# Designing a nanobody against PrtN

The target is the pyocin activator protein PrtN from Rhodobacterales, possibly just one domain of it.

Target sequence: MDTTELLLKHYGFRPYIPLAEAGSLWGHTEKTMKDKIDSGEIRLPYFTSDGKQKSVKLVRVANIATILDQRSAEADREFAKLWS

Starting nanobody (VHH): QVQLQESGGGLVQAGGSLRLSCAVSGITFSNAVLYWYRQAPGKQRELVAIITTSGSTMYADSAKGRFTISRDNTKNTVYLQMDNLKPEDTAVYYCNAEADFREYWGQGTQVTVSS

The two are predicted to dock like this:
């Protein structure tokens, strides 16, 4: 199953979504998401549509899909070690 | 340097067809999610179609059943086949690629559908 396709269906055919909305996948508020992205803990670039600090922060859905796939692959490797 | 080059636009009568192409260089094409957007004069740019790295396709409601997005990873090219064109399809069409957390845009190609 293509994660980008799943997320785009989930988000209603929106290639960009508010950071606050994306944060629900981590269980995080917008503030927590921003702090973790700025610190490098979450490698999810965000931007504003007009470049202004007060504007809504946006992320690209395809980037979220990449992060989820990377995290899933890491989890699979850890699980496989427990069965060896 | 990443380049996206659209071609295939032009003037067509309503009910006609066009095939747009976007040649992509400077990125690993097979890792890219590809998009077609369009922007009519005085309107906001809108998403038309998406093709993912696995080849899954998705369309805006206005394009479903008339437009087909496809990709050829051996030619690093994404296509938009547009059938049964209508005057409201008149716009500049842009290809857009997302790869490795970066986004790239083409210069656009004009499609004009006469009634």
């Amino acid at each position: 199953m293509d994660t980008t396709e799943l997320l785009l269906k989930h988000y209603g055919f929106r290639p960009y979504i508010p950071l606050a909305e994306a944060g629900s996948l981590w269980g995080h508020t917008e503030k927590t998401m921003k702090d973790k992205i700025d610190s490098g803990e979450i490698r999810l670039p965000y931007f504003t549509s007009d470049g202004k600090q007060k504007s809504v922060k946006l992320v690209r859905v395809a980037n979220i899909a990449t992060i989820l796939d990377q995290r899933s692959a890491e989890a699979d490797r850890e699980f496989a070690k427990l069965w060896s | 340097q990443v380049q996206l080059q659209e071609s295939g636009g032009g003037l067509v009568q309503a009910g006609g067809s066009l095939r747009l192409s976007c040649a992509v260089s400077g990125i690993t094409f097979s890792n890219a999610v590809l998009y077609w957007y369009r922007q009519a004069p005085g309107k906001q740019r809108e998403l038309v179609a998406i093709i993912t790295t696995s080849g899954s396709t998705m369309y805006a409601d206005s394009a479903k059943g008339r437009f087909t997005i496809s990709r050829d990873n051996t030619k690093n090219t994404v296509y938009l086949q547009m059938d049964n064109l209508k005057p409201e399809d008149t716009a500049v069409y842009y290809c857009n690629a997302e790869a490795d957390f970066r986004e790239y845009w083409g210069q656009g190609t004009q499609v004009t559908v006469s009634s």

Numbering runs sequentially along each chain, with no antibody scheme. On the target, the site combines helical residues (Thr4, Glu5, Leu8, Lys9, Ala62, Asn63, Thr66, Ile67), strand residues (Tyr16, Arg60) and loop residues (Asp2, Phe13, Pro15, Arg43, Pro45). The binder's CDR2 faces the N-terminal stretch, its CDR3 lies around target Arg60, and its framework meets target Phe13 and Pro15.

All structures and binding outcomes here are computed predictions, untested by experiment. Each variant is built from and compared with the reference, the best design so far. Edits always refer to the binder.

## 1. T53S

Binder Thr53, in CDR2, only grazes target Asp2. Does T53S make a better or a worse binder?

Neither; predicted binding stays comparable, and the reference is unchanged. Ser53 has no steady target contact, so the threonine's methyl group probably contributes little.

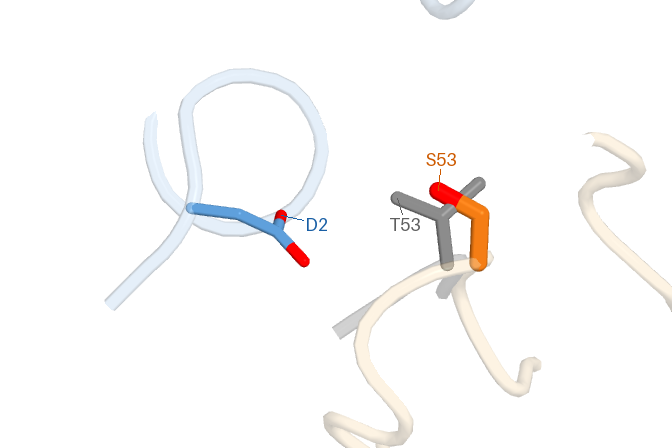
T53S beside target Asp2, with the old side chain in gray, the new one in orange and target residues in blue. Each close-up shows one of several predicted models, with close polar atoms joined by dashes; only those that persist from model to model count as bonds in the text.

## 2. N31E and E98L

Binder Asn31, in CDR1, has no steady target contact, while Glu98, in CDR3, packs against target Arg60 and forms a salt bridge with it. How is binding affected by N31E with E98L?

Positively, in the prediction, and this variant becomes the reference. Glu31 makes no steady contact either, but Leu98 packs against target Arg60, Ala62 and Asn63. Binder Tyr37 gains contact with target Pro15, while Ile50 leaves target Phe13 and Phe101 loses its backbone hydrogen bond to Arg60. Broader packing may outweigh the lost salt bridge, though this pair cannot assign the credit.

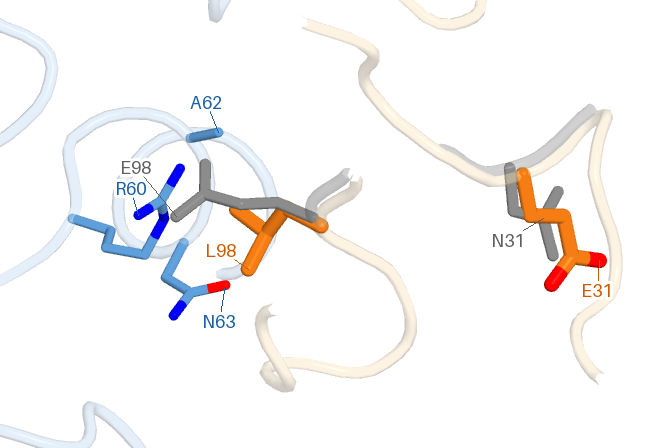
E98L and N31E, with target Arg60, Ala62 and Asn63.

## 3. R102L

Binder Arg102, in CDR3, has no lasting contact with the target. Does R102L weaken or strengthen the association?

It strengthens the predicted association and joins the reference. Leu102 makes no steady contact either, but neighboring Phe101 gains a backbone hydrogen bond to target Asn63. The benefit may be indirect, through the shape of the loop.

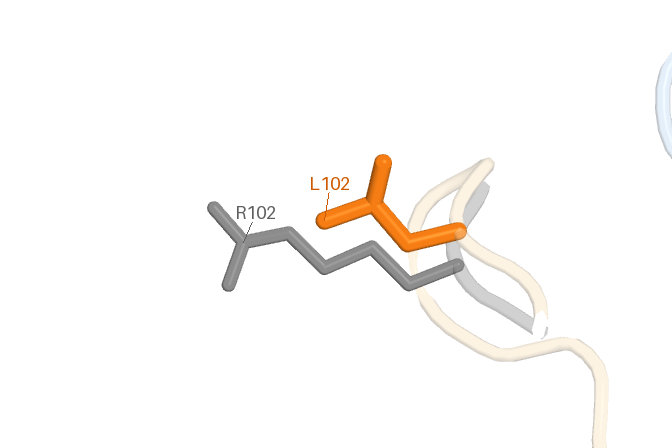
R102L, with no target residue close enough to be drawn.

## 4. L98E

Binder Leu98 rests against target Arg60, Ala62 and Asn63. Does restoring glutamate with L98E give a better or a worse binder?

A worse predicted binder, so leucine stays. Glu98 regains the Arg60 salt bridge and hydrogen-bonds to Asn63, yet binder Phe101 loses its backbone bond to Asn63 and Tyr37 leaves target Pro15. The salt bridge may not repay the cost of shielding a charge from water. This reversal suggests that E98L contributed to the earlier gain.

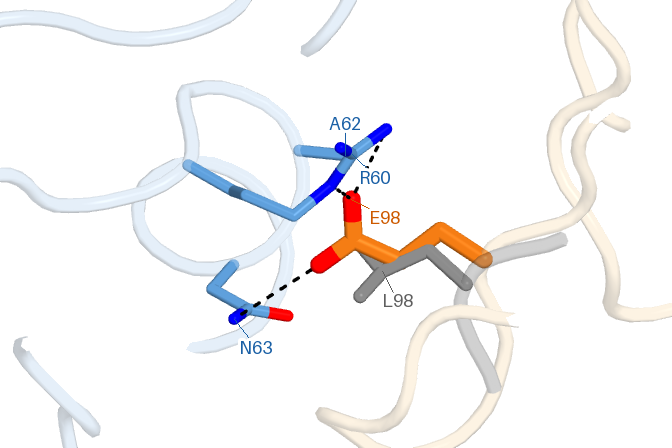
L98E, with target Arg60, Ala62 and Asn63.

## 5. I50A and Y59A

In CDR2, binder Ile50 packs against target Leu8, and Tyr59 just brushes target Phe13. What do I50A and Y59A do to binding?

They lower predicted binding and are dropped. Ala50 hardly reaches Leu8 or Phe13, and Ala59 only skims Phe13. Lost hydrophobic packing on Leu8 is a plausible cause, but removing the tyrosine ring may also matter.

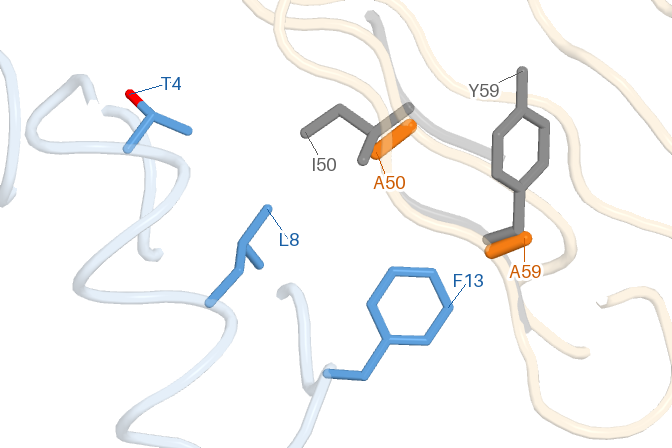
I50A and Y59A, with target Thr4, Leu8 and Phe13.

## 6. M58L and L98N

Binder Met58, in CDR2, lies against target Glu5, Leu8, Lys9 and Phe13, while Leu98 covers target Arg60, Ala62 and Asn63. Do M58L and L98N weaken or strengthen the association?

They strengthen it in the model, and both enter the reference. Leu58 keeps the methionine's partners. Asn98 hydrogen-bonds to Arg60 and Asn63 while still packing on Ala62. A neutral amide may satisfy these polar neighbors without burying a charge, and leucine may fill its patch with less flexibility than methionine. Either edit could be responsible.

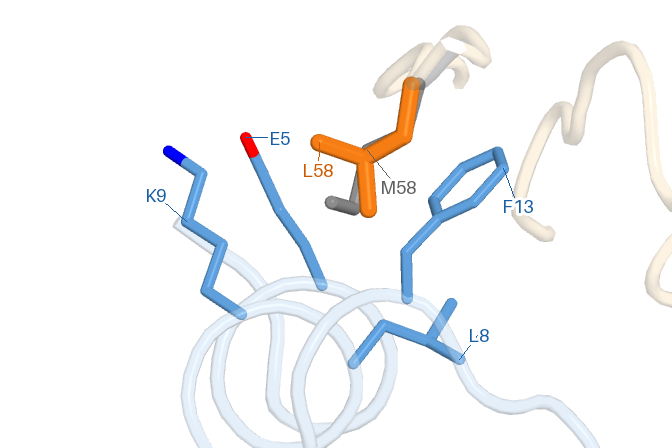
M58L, with target Glu5, Leu8, Lys9 and Phe13.

## 7. Y59M and A97Q

Binder Tyr59 lightly touches target Phe13, and Ala97, in CDR3, has no steady target contact. Is the binder better or worse with Y59M and A97Q?

Much worse, by prediction, and neither is kept. The new residues touch the target as little as the old ones, but binder Asn98 loses its packing on target Ala62 and Phe101 its backbone bond to Asn63. Direct contacts do not explain the drop; a larger residue at 97 might displace CDR3.

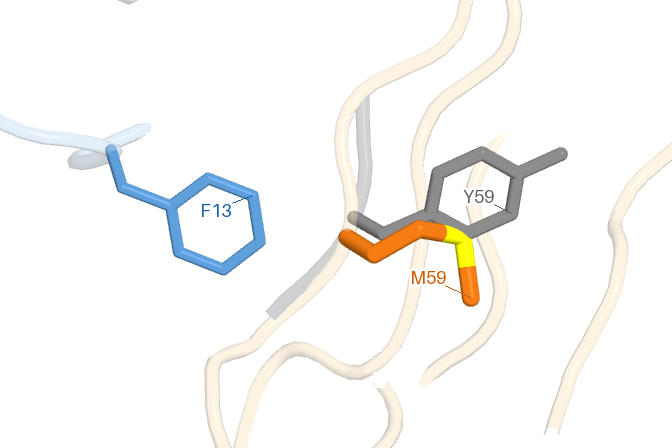
Y59M beside target Phe13.

## 8. N98D

Binder Asn98 hydrogen-bonds to target Arg60 and Asn63 and packs on Ala62. How does binding respond to N98D?

Negatively, in the model, so asparagine remains. Asp98 forms a salt bridge with Arg60 and still meets Ala62, but bonds to Asn63 disappear from both this side chain and the binder's Phe101 backbone. As with glutamate, binder Tyr37 leaves target Pro15. Since aspartate and asparagine are nearly the same shape, the charge or the missing hydrogen-bond donor is the likely problem.

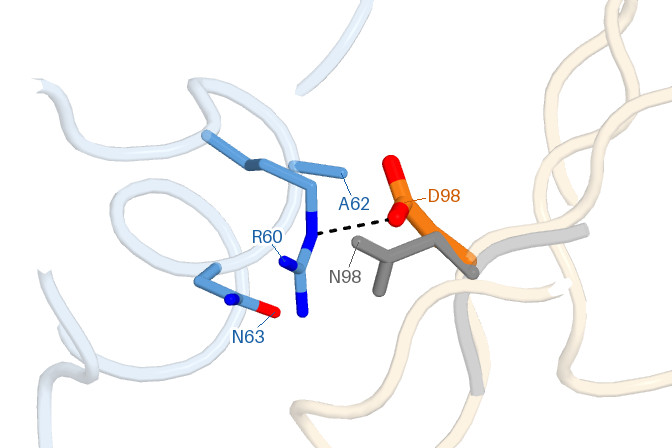
N98D, with target Arg60, Ala62 and Asn63.

## 9. S54R and N96D

Binder Ser54, in CDR2, touches and hydrogen-bonds to target Asp2, while Asn96, in CDR3, grazes target Tyr16. Do S54R and N96D weaken or strengthen the association?

They do neither in the prediction, and the reference stands. Arg54 packs on Asp2 and bonds to the backbone of target Met1, while binder Ser56 picks up a hydrogen bond to Asp2. Asp96 remains marginal. The new bonds may simply replace the old one.

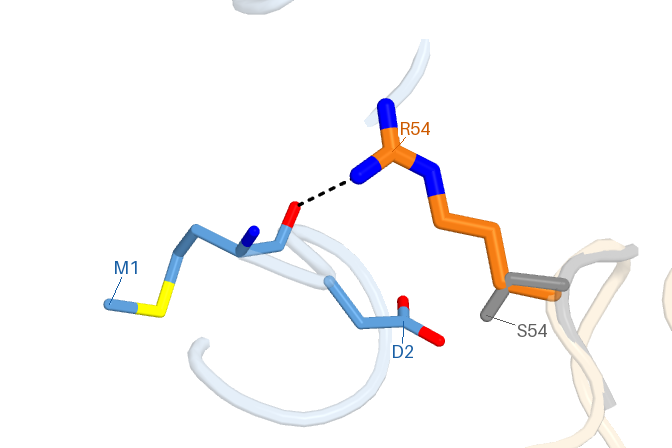
S54R, with target Met1 and Asp2.

## 10. I50W

Binder Ile50 sits against target Leu8. Does I50W make a better or a worse binder?

A far worse predicted binder, and the edit is discarded. The variant has no reliable modelled placement on the target, so its contacts cannot be read. Tryptophan is probably too bulky for the space beside Leu8.

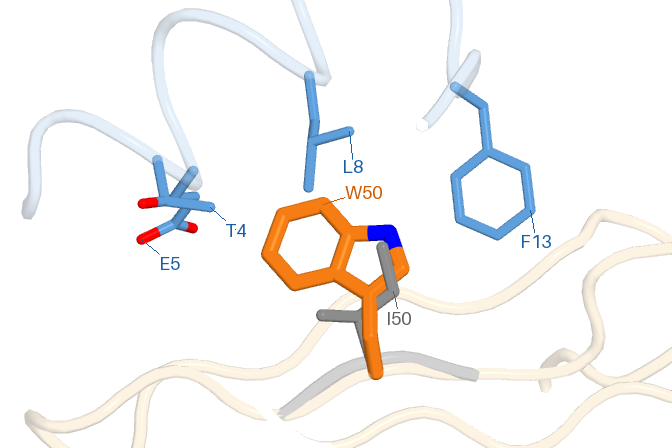
I50W laid onto the earlier design's pose, with target Thr4, Glu5, Leu8 and Phe13.

## 11. S54D

The hydroxyl of binder Ser54 bonds to target Asp2. How is binding affected by S54D?

Very negatively, according to the prediction, so serine stays. Asp54 still touches Asp2, but now places one negative charge beside another, and binder Val33 loses contact with target Ala62. Repulsion is the likely cause, consistent with arginine being tolerated here.

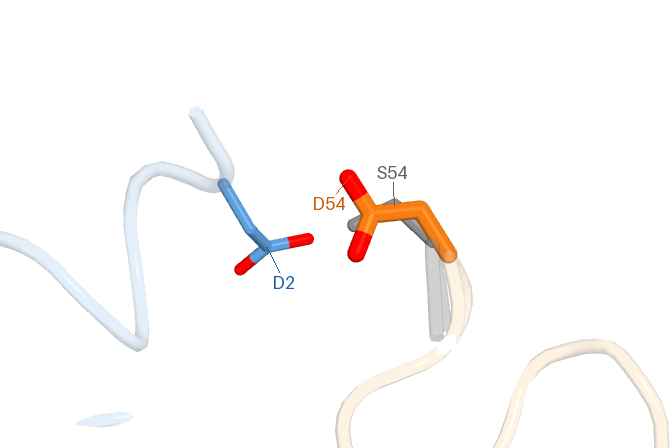
S54D beside target Asp2.

## 12. Y35H and E103D

Binder Tyr35, in CDR1, now only brushes target Pro15 and Ala62. Glu103, in CDR3, packs against target Tyr16 and Arg60, hydrogen-bonding to the first and forming a salt bridge with the second. Do Y35H and E103D weaken or strengthen the association?

They greatly weaken the modelled association and are dropped. His35 has no steady contact. Asp103 keeps both polar interactions but stops packing on Tyr16, while binder Asn98 loses its bond to Arg60 and its contact with Ala62. The shorter acid may pull CDR3 out of position, though the histidine could contribute.

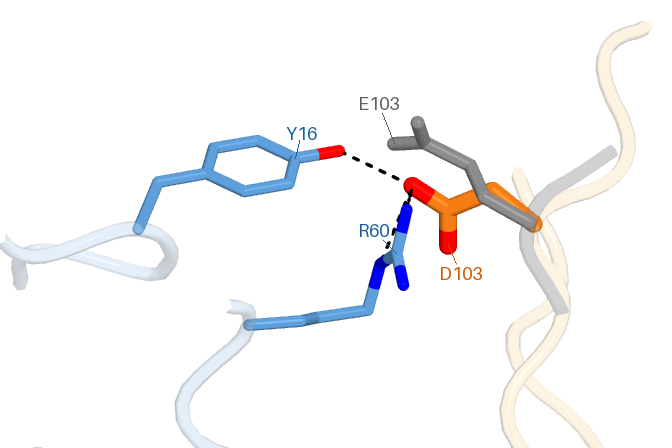
E103D, with target Tyr16 and Arg60.

## 13. N98E and F101Y

Binder Asn98 links target Arg60 and Asn63. Phe101, in CDR3, packs against target Arg43, Pro45, Asn63, Thr66 and Ile67, and its backbone bonds to Asn63. Do N98E and F101Y give a better or a worse binder?

A much worse one, as computed, so the reference holds. Glu98 forms a salt bridge with Arg60 but gives up Asn63 and Ala62. Tyr101 loses Ile67, and its backbone bond moves to Arg60. An acid at 98 again seems unfavorable, and the added hydroxyl may keep the ring from seating fully.

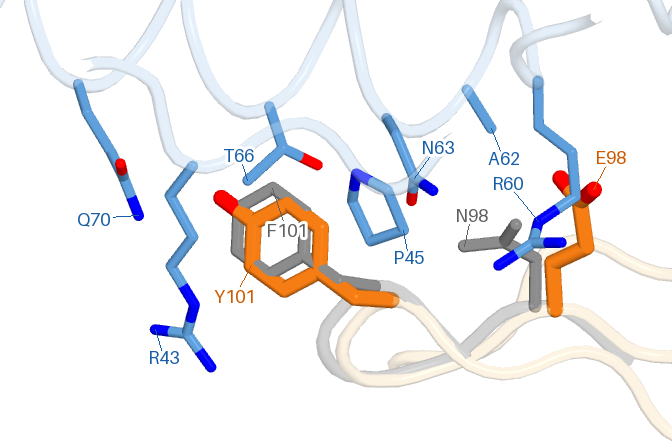
F101Y and N98E, with target Arg43, Pro45, Arg60, Ala62, Asn63, Thr66 and Gln70.

## 14. S56L and Y59P

Binder Ser56, in CDR2, touches and hydrogen-bonds to target Glu5, while Tyr59 skims target Phe13. What happens to binding with S56L and Y59P?

Predicted binding falls sharply, and neither edit is kept. Leu56 lies against target Asp2 and Glu5 with no hydrogen bond, Pro59 has no steady contact, and binder Leu58 loses target Lys9. A nonpolar side chain probably suits these acids poorly, and proline may distort the binder's backbone.

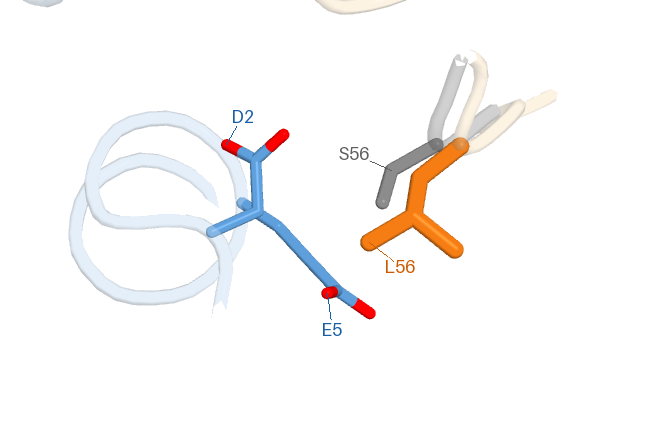
S56L, with target Asp2 and Glu5.

## 15. F101A and E103D

Binder Phe101 spans the target patch from Arg43 and Pro45 to Ile67, and Glu103 engages target Tyr16 and Arg60. Do F101A and E103D weaken or strengthen the association?

They weaken it greatly in the model and are set aside. Ala101 reaches only Pro45. Asp103 keeps its polar partners without packing on Tyr16, and binder Asn98 again loses its hold on Arg60 and Ala62. Removing the ring probably costs packing, but its share cannot be separated from that of E103D.

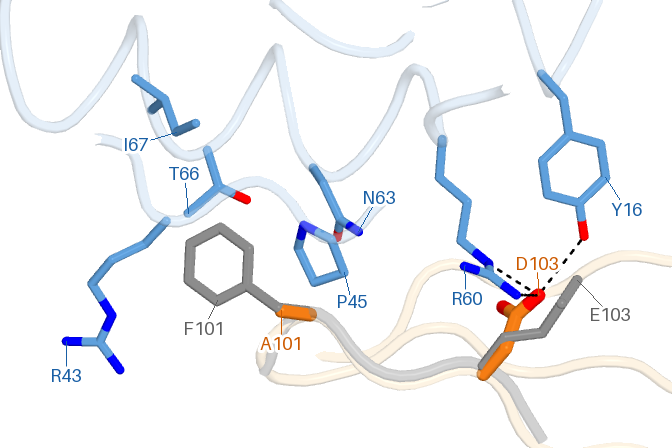
F101A and E103D, with target Tyr16, Arg43, Pro45, Arg60, Asn63, Thr66 and Ile67.

## 16. E103D

Binder Glu103 reaches both target Tyr16 and Arg60. Does E103D alone make a better or a worse binder?

A far worse predicted binder, so glutamate stays. Asp103 retains the Arg60 salt bridge but loses Tyr16. Binder Asn98 loses its Arg60 bond and Ala62 packing, and Phe101 its backbone bond to target Asn63. With charge unchanged, glutamate's extra reach appears to be what matters. This edit could account for much of the loss in variants 12 and 15.

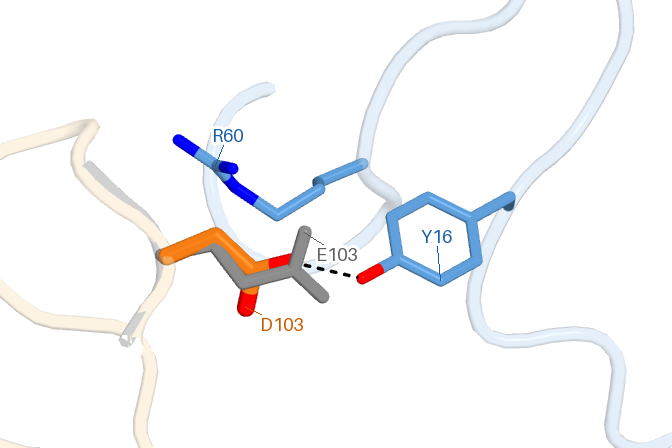
E103D on its own, with target Tyr16 and Arg60.

## 17. L58D and E103R

Binder Leu58 packs against target Glu5, Leu8, Lys9 and Phe13, while Glu103 pairs with target Arg60 and Tyr16. How is binding affected by L58D with E103R?

Very negatively, in the prediction, and both are dropped. No dependable arrangement of the complex emerges. Judging from the reference, Asp58 would bring charge to a partly hydrophobic patch, and Arg103 would face another arginine. Either could disrupt the interface.

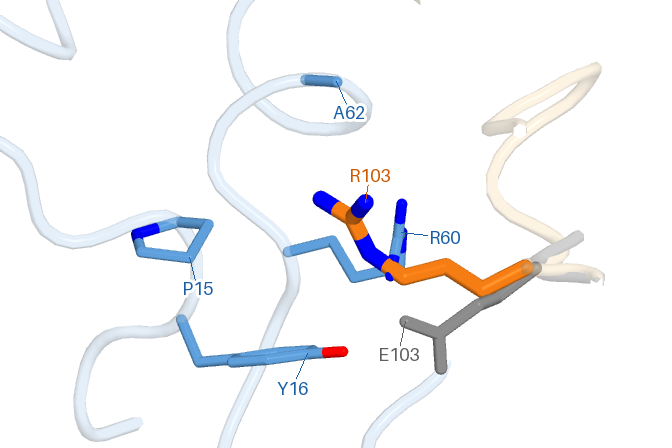
E103R laid onto the earlier design's pose, with target Pro15, Tyr16, Arg60 and Ala62.

## 18. N98Y and F101W

Binder Asn98 bonds to target Arg60 and Asn63, and Phe101 fills the patch around target Pro45 and Ile67. Do N98Y and F101W weaken or strengthen the association?

They greatly weaken the predicted association, leaving the reference unchanged. Tyr98 hydrogen-bonds to target Asn63, Thr66 and the Ala62 backbone, but not to Arg60. Trp101 keeps the ring's packing partners without the backbone bond to Asn63, and binder Asp100 loses its salt bridge with target Arg43. The larger rings may crowd the loop despite the new bonds.

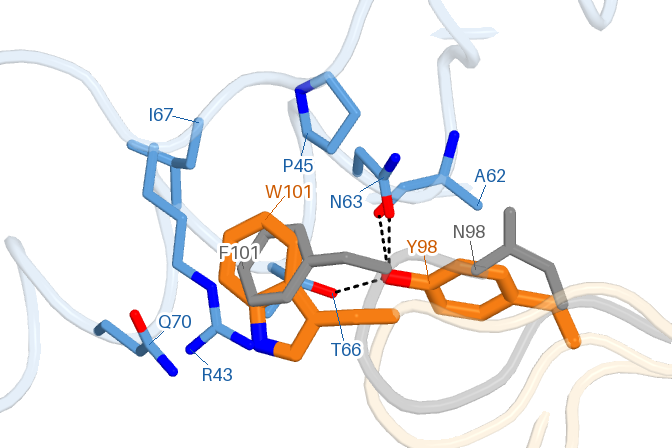
F101W and N98Y, with target Arg43, Pro45, Ala62, Asn63, Thr66, Ile67 and Gln70.

## The best design

Variant 6 is the overall best, carrying N31E, M58L, E98N and R102L relative to the start. It is predicted to bind far better than the starting nanobody, with a confidently modelled interface.

Final sequence: QVQLQESGGGLVQAGGSLRLSCAVSGITFSEAVLYWYRQAPGKQRELVAIITTSGSTLYADSAKGRFTISRDNTKNTVYLQMDNLKPEDTAVYYCNANADFLEYWGQGTQVTVSS

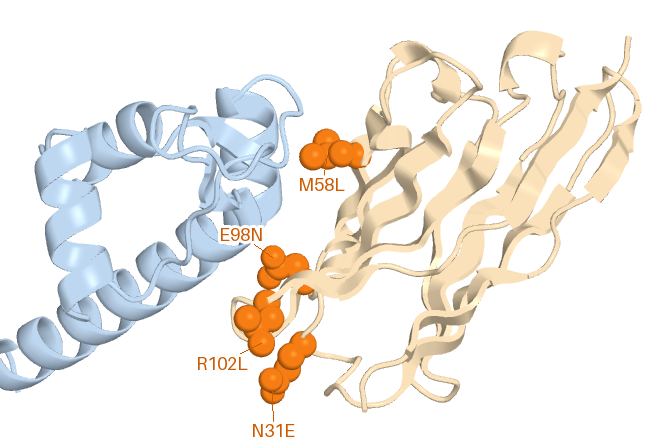
The final complex, with the target in pale blue, the binder in pale orange and side chains that differ from the start as orange spheres.

## What this target wants from a binder

In CDR3, the predictions favor glutamate at binder position 103, long enough to engage both target Tyr16 and Arg60. At 98 they favor a neutral side chain of modest size: leucine and asparagine each outperform an acid, and the best design uses asparagine to link target Arg60 and Asn63. Phe101 covers the patch around target Pro45 and Ile67, although its replacements were never tested alone. Beside it, Asp100 pairs with target Arg43, and leucine is preferred to arginine at 102.

In CDR2, the predictions favor medium-sized hydrophobic residues at 50 and 58, against target Leu8 and Phe13, and hydrogen-bond donors at 52, 54 and 56, facing target Asp2 and Glu5. Framework Tyr37, Leu47 and Ala60 complete the packing around target Phe13 and Pro15.

The predictions argue against acids at binder positions 54 and 98, a shorter acid at 103 and tryptophan at 50. They also suggest caution with Tyr59, since every variant replacing it fares worse, though always alongside another edit.